Scientist: The target is a PTS mannose/fructose/sorbose transporter subunit IIB from Bacillota: MKNIVLVRIDDRLIHGQIMTQWSRLYSPTEIMVVDDETCRDSFMTEVLLMAVPKEFKAVVADVDRAAEYLLQEAGEERILMLVKVPETVEALVDRGVDIRALNVGGMCKRAGRSTLYRNISSSPAENETLLRLQKRGVRVYVQVVPEDKEMEIDKVL

The starting minibinder is: NLYERAEKFIKKAKKKGNKSAVKRVKLLMRIYDKYGEENEKIKKLAEELLDELEKVFDEFDDEELLEELEQRIFQEFIDEFLEELQ

Where do they meet?

Colleague: Binder helices 2 and 4 cover a largely hydrophobic helical patch of the target, including Phe43, Val47, Met50 and Ala51, beside the charged Glu46. Helix 4 also reaches the target's His15, Gly16 and Pro53. All structures here, and all judgements of whether binding rises, falls or holds, are computed rather than measured.

Scientist: Take asparagine in place of the binder's Lys23, glycine for Arg30, threonine for Ile31 and phenylalanine for Leu85. On the target, Arg30 pairs with Glu46 and rests on Phe43, Ile31 contacts Phe43 and Val47, Lys23 grazes Met50, and Leu85 grazes Met44. Would you expect destabilisation?

Colleague: Yes, the complex is likely much less stable, with no reliable pose emerging. Lost packing, a lost salt bridge and glycine's helix-weakening flexibility could all contribute.

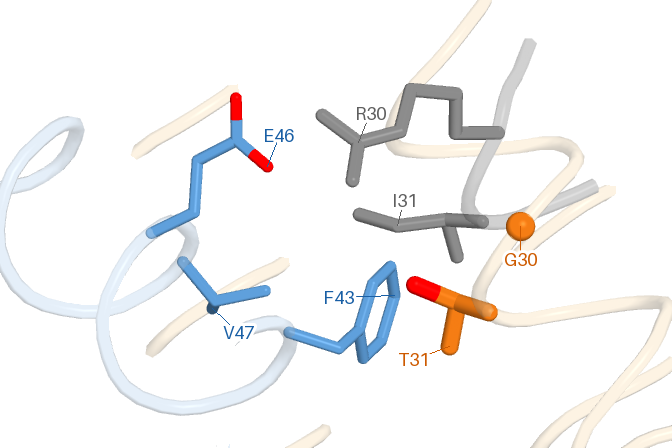
Threonine in place of Ile31 and glycine in place of Arg30 near target Phe43, Glu46 and Val47, with old side chains gray, new ones orange and target residues blue. Each close-up shows one of several predicted models, with close polar atoms joined by dashes; the text follows the consensus of the predictions, so the two can differ.

Scientist: If I introduce only phenylalanine in place of Arg30, the partner of target Phe43 and Glu46, does binding go down?

Colleague: Yes, predicted binding drops sharply, and the binder cannot be placed confidently. Arginine offers both a long chain for packing and a positive tip for Glu46; a neutral ring probably cannot do both jobs.

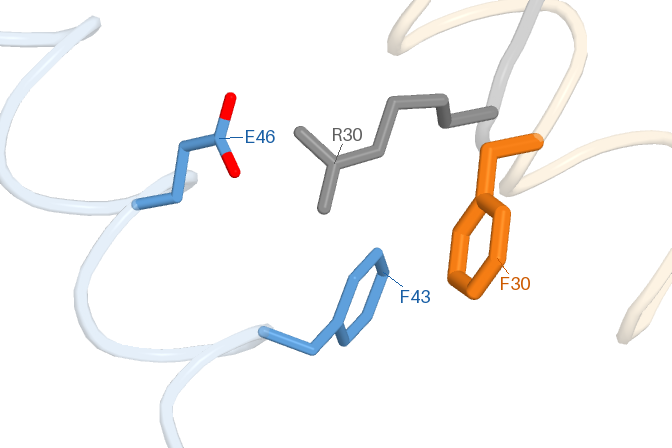
Phenylalanine in place of Arg30, near target Phe43 and Glu46.

Scientist: Explain what tyrosine in place of Phe74 does. That helix 4 ring lies against target Met50.

Colleague: It greatly enhances predicted binding, giving the best design so far. Tyr74 keeps Met50, adds Ala51 and hydrogen-bonds to the target's Val47 backbone, so its hydroxyl probably anchors the ring. Elsewhere, binder Arg24 bonds to the Met50 backbone, Glu67 pairs with target Lys54, and Leu82 reaches target Leu48.

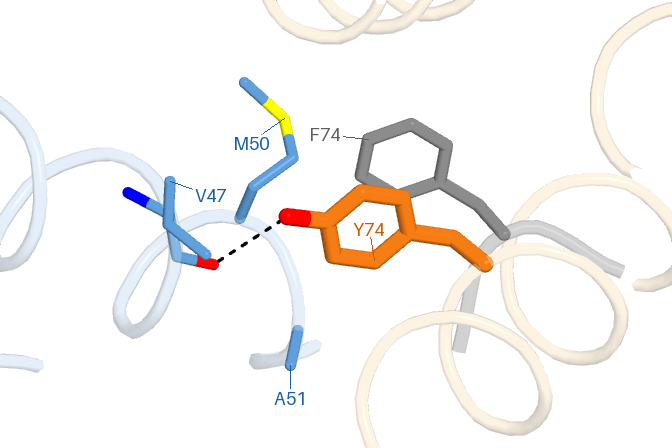
Tyrosine in place of Phe74, with target Val47, Met50 and Ala51.

Scientist: From there, take arginine in place of Lys23, leucine for Met29, phenylalanine for Tyr74 and valine for Ile78. Lys23 brushes target Met50, Met29 has no steady contact, Tyr74 makes that backbone bond, and Ile78 touches target Val47. Is the complex destabilised?

Colleague: Yes, it likely is. Arg23 packs against Met50 and Val78 against Val47 and Ala51, but the hydrogen bonds from binder positions 74 and 24 vanish. Losing the hydroxyl is my main suspect, given its effect alone.

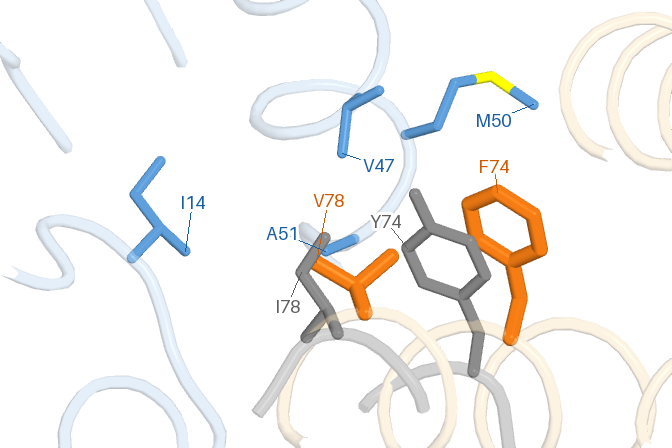
Phenylalanine in place of Tyr74 and valine in place of Ile78, near target Val47, Met50 and Ala51.

Scientist: Binder Ser20, in helix 2, has no steady target contact. If I put leucine in its place, does binding go down?

Colleague: Yes, it is predicted to drop. Leu20 reaches target Met50, but binder Arg24 loses its packing there and Ile78 comes off target Val47. The newcomer may displace more useful contacts.

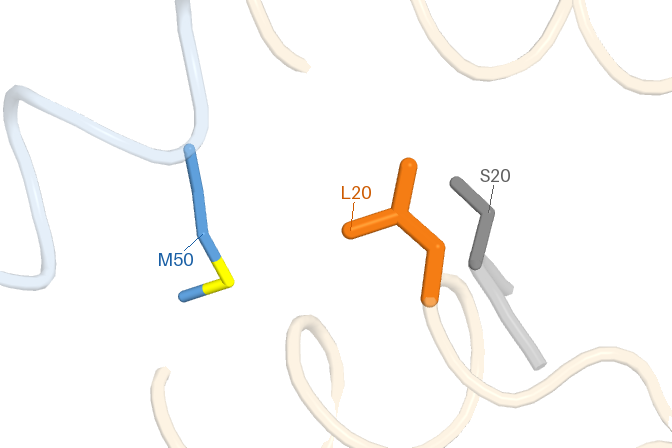
Leucine in place of Ser20, beside target Met50.

Scientist: Explain what arginine in place of Lys23 does by itself. The lysine only skims target Met50.

Colleague: It leaves predicted binding about unchanged, so lysine stays. Arg23 lies more fully against Met50, but the two long, positive side chains seem interchangeable here.

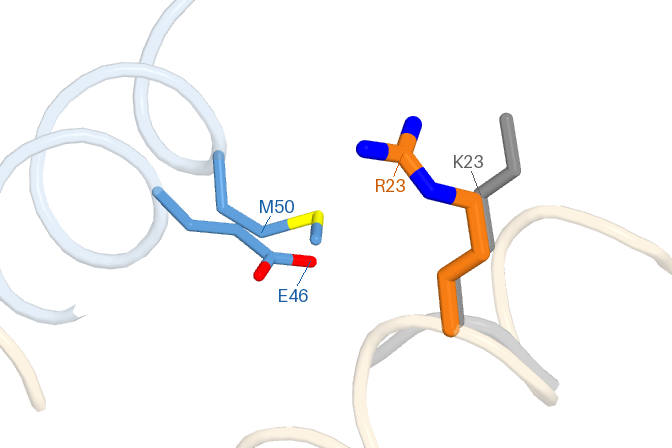
Arginine in place of Lys23, near target Glu46 and Met50.

Scientist: Leu27, in helix 2, contacts target Phe43, Glu46, Val47 and Met50. Would phenylalanine in its place destabilise the complex?

Colleague: Yes, the predicted destabilisation is large. Phe27 touches the same residues, but binder Ile31 loses target Val47. The rigid ring is probably too bulky for this enclosed spot.

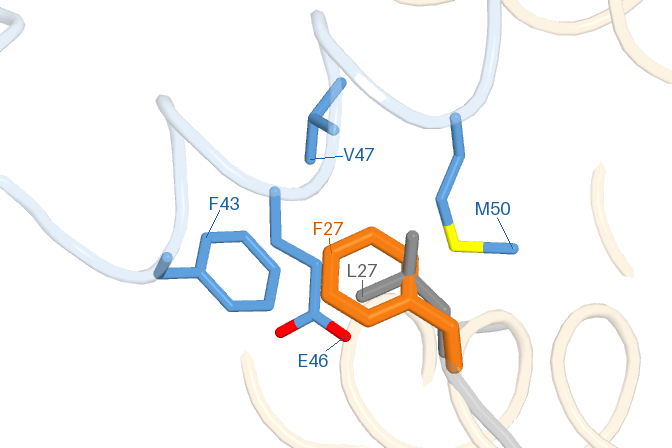
Phenylalanine in place of Leu27, among target Phe43, Glu46, Val47 and Met50.

Scientist: Consider aspartate in place of Asn18, isoleucine for Leu27, valine for Ile78 and aspartate for Glu83. Leu27 and Ile78 both touch target Val47; Asn18, in a loop, and Glu83 lack steady contacts. Does binding go down?

Colleague: No, predicted binding goes up, and all four carry into the best design so far. Asp83 forms a salt bridge with target Arg12, Ile27 and Val78 keep their predecessors' partners, and Asp18 stays out of contact. Binder Lys23 now packs on target Met50, though Ile31 leaves Val47, and Lys34 and Tyr35 leave Phe43. The salt bridge plausibly helps, but no mutation can be credited alone.

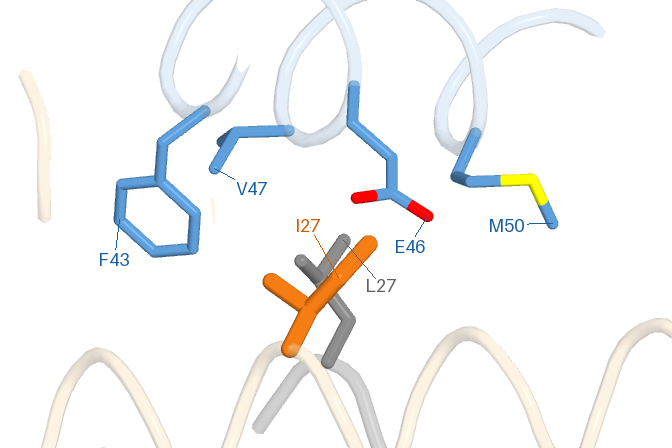
Isoleucine in place of Leu27, among target Phe43, Glu46, Val47 and Met50.

Scientist: Explain the effect of phenylalanine in place of Ser20, arginine for Tyr74, phenylalanine for Val78 and tyrosine for Leu82. Tyr74 and Val78 hold target Val47, Ser20 grazes Met50 and Lys54, and Leu82 grazes Arg12, Met44 and Leu48.

Colleague: They severely impair predicted binding, leaving no dependable pose. The anchoring tyrosine goes while three rings arrive elsewhere, so lost bonding and crowding are both plausible.

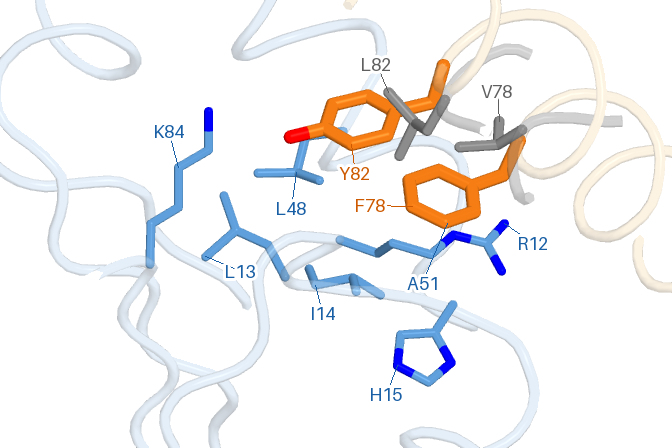
Tyrosine in place of Leu82 and phenylalanine in place of Val78, near target Arg12, Ile14, Leu48 and Ala51.

Scientist: Binder Gln71 hydrogen-bonds to the target's Ala51 backbone and rests on Pro53. Would you expect phenylalanine in its place to destabilise the complex?

Colleague: Yes, stability likely falls. Phe71 covers Ala51, Val52 and Pro53 but cannot make that bond. Binder Gln75 takes it over, apparently without making up the loss.

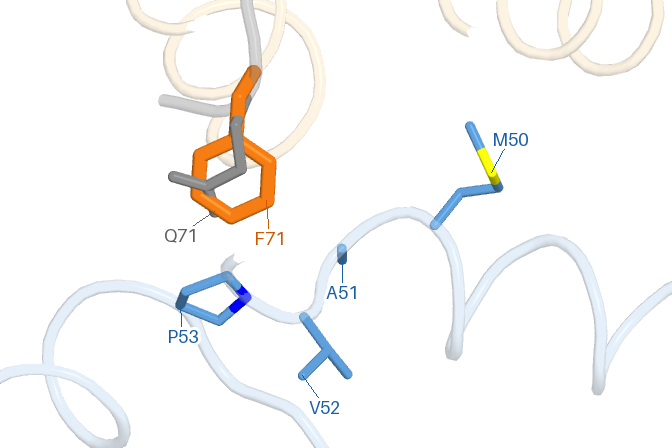
Phenylalanine in place of Gln71, beside target Ala51, Val52 and Pro53.

Scientist: Suppose I introduce serine in place of Ile31, leucine for Gln71, arginine for Asp79 and tyrosine for Asp83. On the target, Ile31 touches Phe43, Gln71 bonds to Ala51, Asp79 touches His15 and bonds to the Gly16 backbone, and Asp83 pairs with Arg12. Does binding go down?

Colleague: Yes, it drops in the predictions. Ser31 hardly reaches Phe43, while Leu71 and Tyr83 trade polar bonds for packing. Arg79 loses the Gly16 bond and brings positive charge near Arg12. Repulsion may contribute, but the effects cannot be separated.

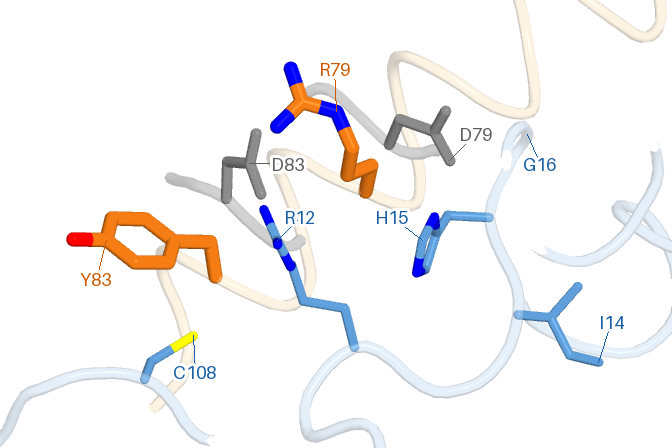
Arginine in place of Asp79 and tyrosine in place of Asp83, near target Arg12, His15, Gly16 and Cys108.

Scientist: Explain what leucine in place of Lys23, glutamine for Arg24, aspartate for Glu67 and valine for Asp83 do. Lys23 and Arg24 contact target Met50, Arg24 also bonding to its backbone; Glu67 pairs with target Lys54, and Asp83 with Arg12.

Colleague: They impair predicted binding. Leu23 keeps Met50 and Asp67 keeps its salt bridge, but Gln24 and Val83 scarcely touch their partners. Those two lost polar links may outweigh new backbone bonds from binder Gln71 and Gln75.

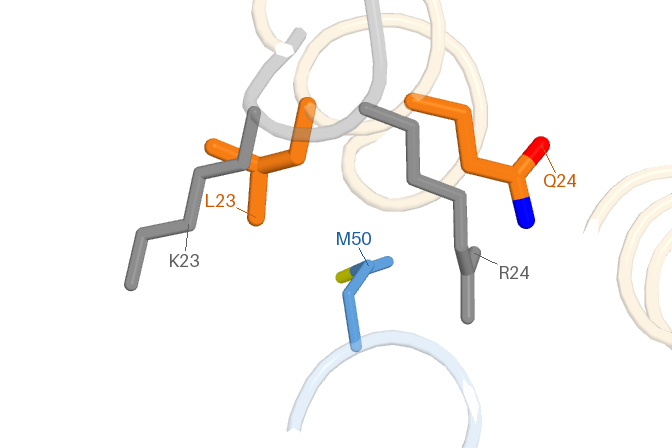
Leucine in place of Lys23 and glutamine in place of Arg24, beside target Met50.

Scientist: Val78 sits against target Val47. Would tryptophan in its place destabilise the complex?

Colleague: Yes, likely by a lot. Trp78 bonds to the Val47 backbone and touches Met50 and Ala51, but binder Gln71 loses its Ala51 bond, and Ile27 comes off target Phe43. The large ring probably forces its neighbours out of position.

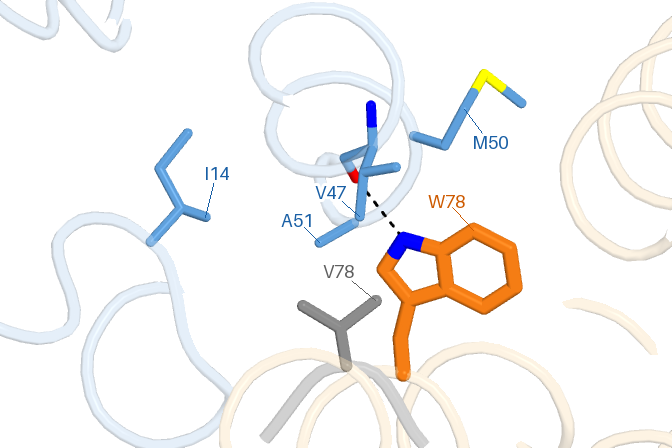
Tryptophan in place of Val78, near target Ile14, Val47, Met50 and Ala51.

Scientist: With Lys23 now packed against target Met50, if I introduce arginine in its place, does binding go down?

Colleague: No, predicted binding holds about steady, and lysine is kept. Arg23 retains Met50 and adds a salt bridge with target Glu46, perhaps worth little because binder Arg30 already pairs with it.

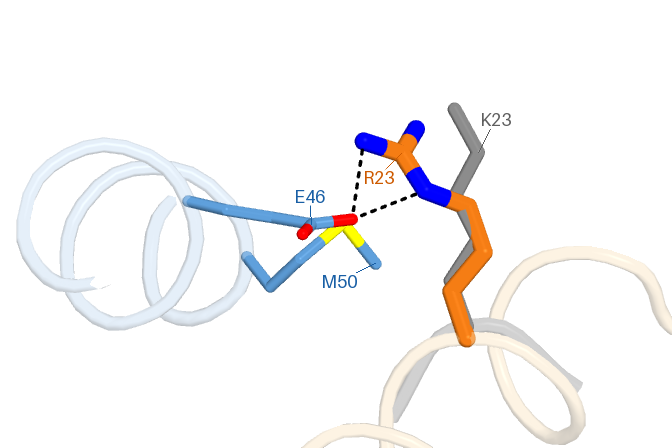
Arginine in place of Lys23, with target Glu46 and Met50.

Scientist: Explain the effect of lysine in place of Arg24, arginine for Gln71, serine for Val78 and glutamate for Leu85. Arg24 and Gln71 bond to the target backbone at Met50 and Ala51, Val78 touches Val47, and Leu85 brushes Met44.

Colleague: Predicted binding is badly impaired, with no trustworthy pose. Two hydrogen-bonding residues change while polar groups replace hydrophobic ones, and any of these could be responsible.

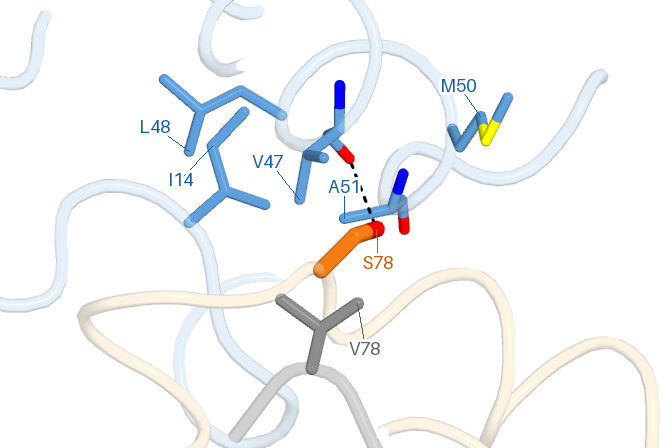
Serine in place of Val78, near target Ile14, Val47, Leu48 and Ala51.

Scientist: Binder Phe81 makes only glancing contact with target Met44. Would tryptophan in its place destabilise the complex?

Colleague: Yes, it is likely destabilised. Trp81 packs against both Met44 and Val47, so the contacts don't explain the decline.

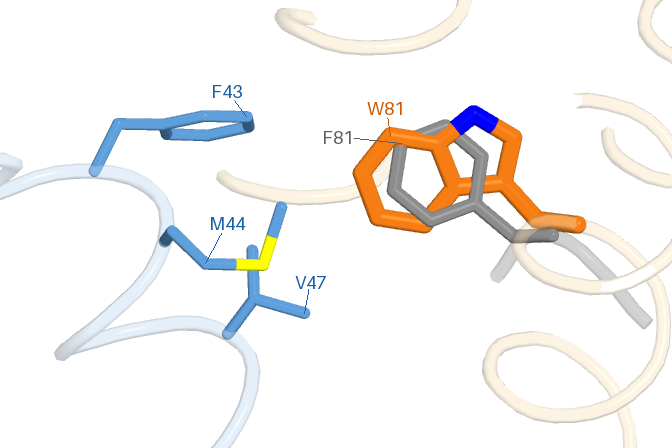
Tryptophan in place of Phe81, near target Phe43, Met44 and Val47.

Scientist: Take phenylalanine in place of Arg30, isoleucine for Glu67, glutamine for Phe81 and phenylalanine for Gln86. Arg30 and Glu67 pair with target Glu46 and Lys54, Phe81 grazes Met44, and the terminal Gln86 skims Arg12 and Cys108. Does binding go down?

Colleague: Yes, predicted binding falls steeply, and no convincing pose appears. Neither salt bridge can form, and Phe30 alone was very damaging earlier, so it may suffice here.

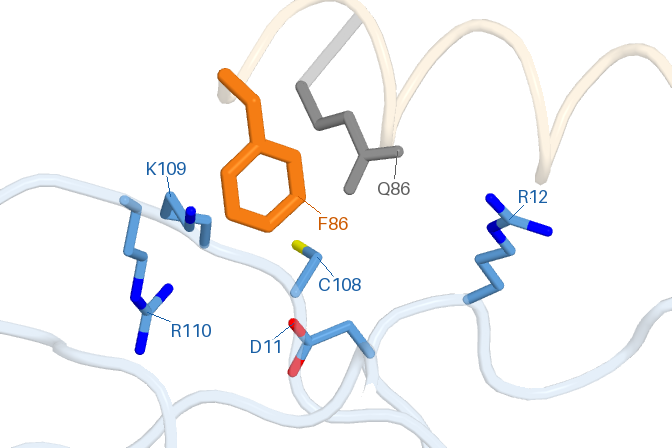
Phenylalanine in place of Gln86, laid onto the earlier design's pose near target Arg12, Cys108 and Lys109.

Scientist: Which design is best overall?

Colleague: The one carrying Asp18, Ile27, Tyr74, Val78 and Asp83. It is predicted to bind far better than the start, with a confidently modelled interface: NLYERAEKFIKKAKKKGDKSAVKRVKILMRIYDKYGEENEKIKKLAEELLDELEKVFDEFDDEELLEELEQRIYQEFVDEFLDELQ

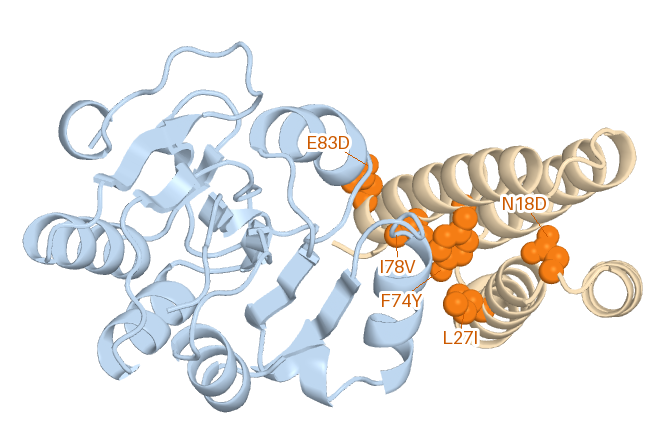
The final complex, with the target pale blue, the binder pale orange and side chains that differ from the start as orange spheres.

Scientist: So what does this target want from a binder?

Colleague: The predictions favor a snug hydrophobic centre supported by polar links. Binder positions 27, 31 and 78 suit aliphatic side chains against target Phe43, Val47 and Met50. Tyrosine at 74 is the clearest single gain, both packing and bonding to the Val47 backbone.

Around that centre, they favor binder Arg30 for target Glu46 and Gln71 for the Ala51 backbone. The best design also uses Arg24 for the Met50 backbone, Asp79 for Gly16, and acids at 67 and 83 for Lys54 and Arg12, though these were only changed in groups. Position 23 accepts lysine or arginine.

Avoid large rings at 27 and 78, leucine at 20, tryptophan at 81, hydrophobic replacements for Arg30 or Gln71, and probably positive charge near target Arg12. Extra contact alone often fails to improve predicted binding here.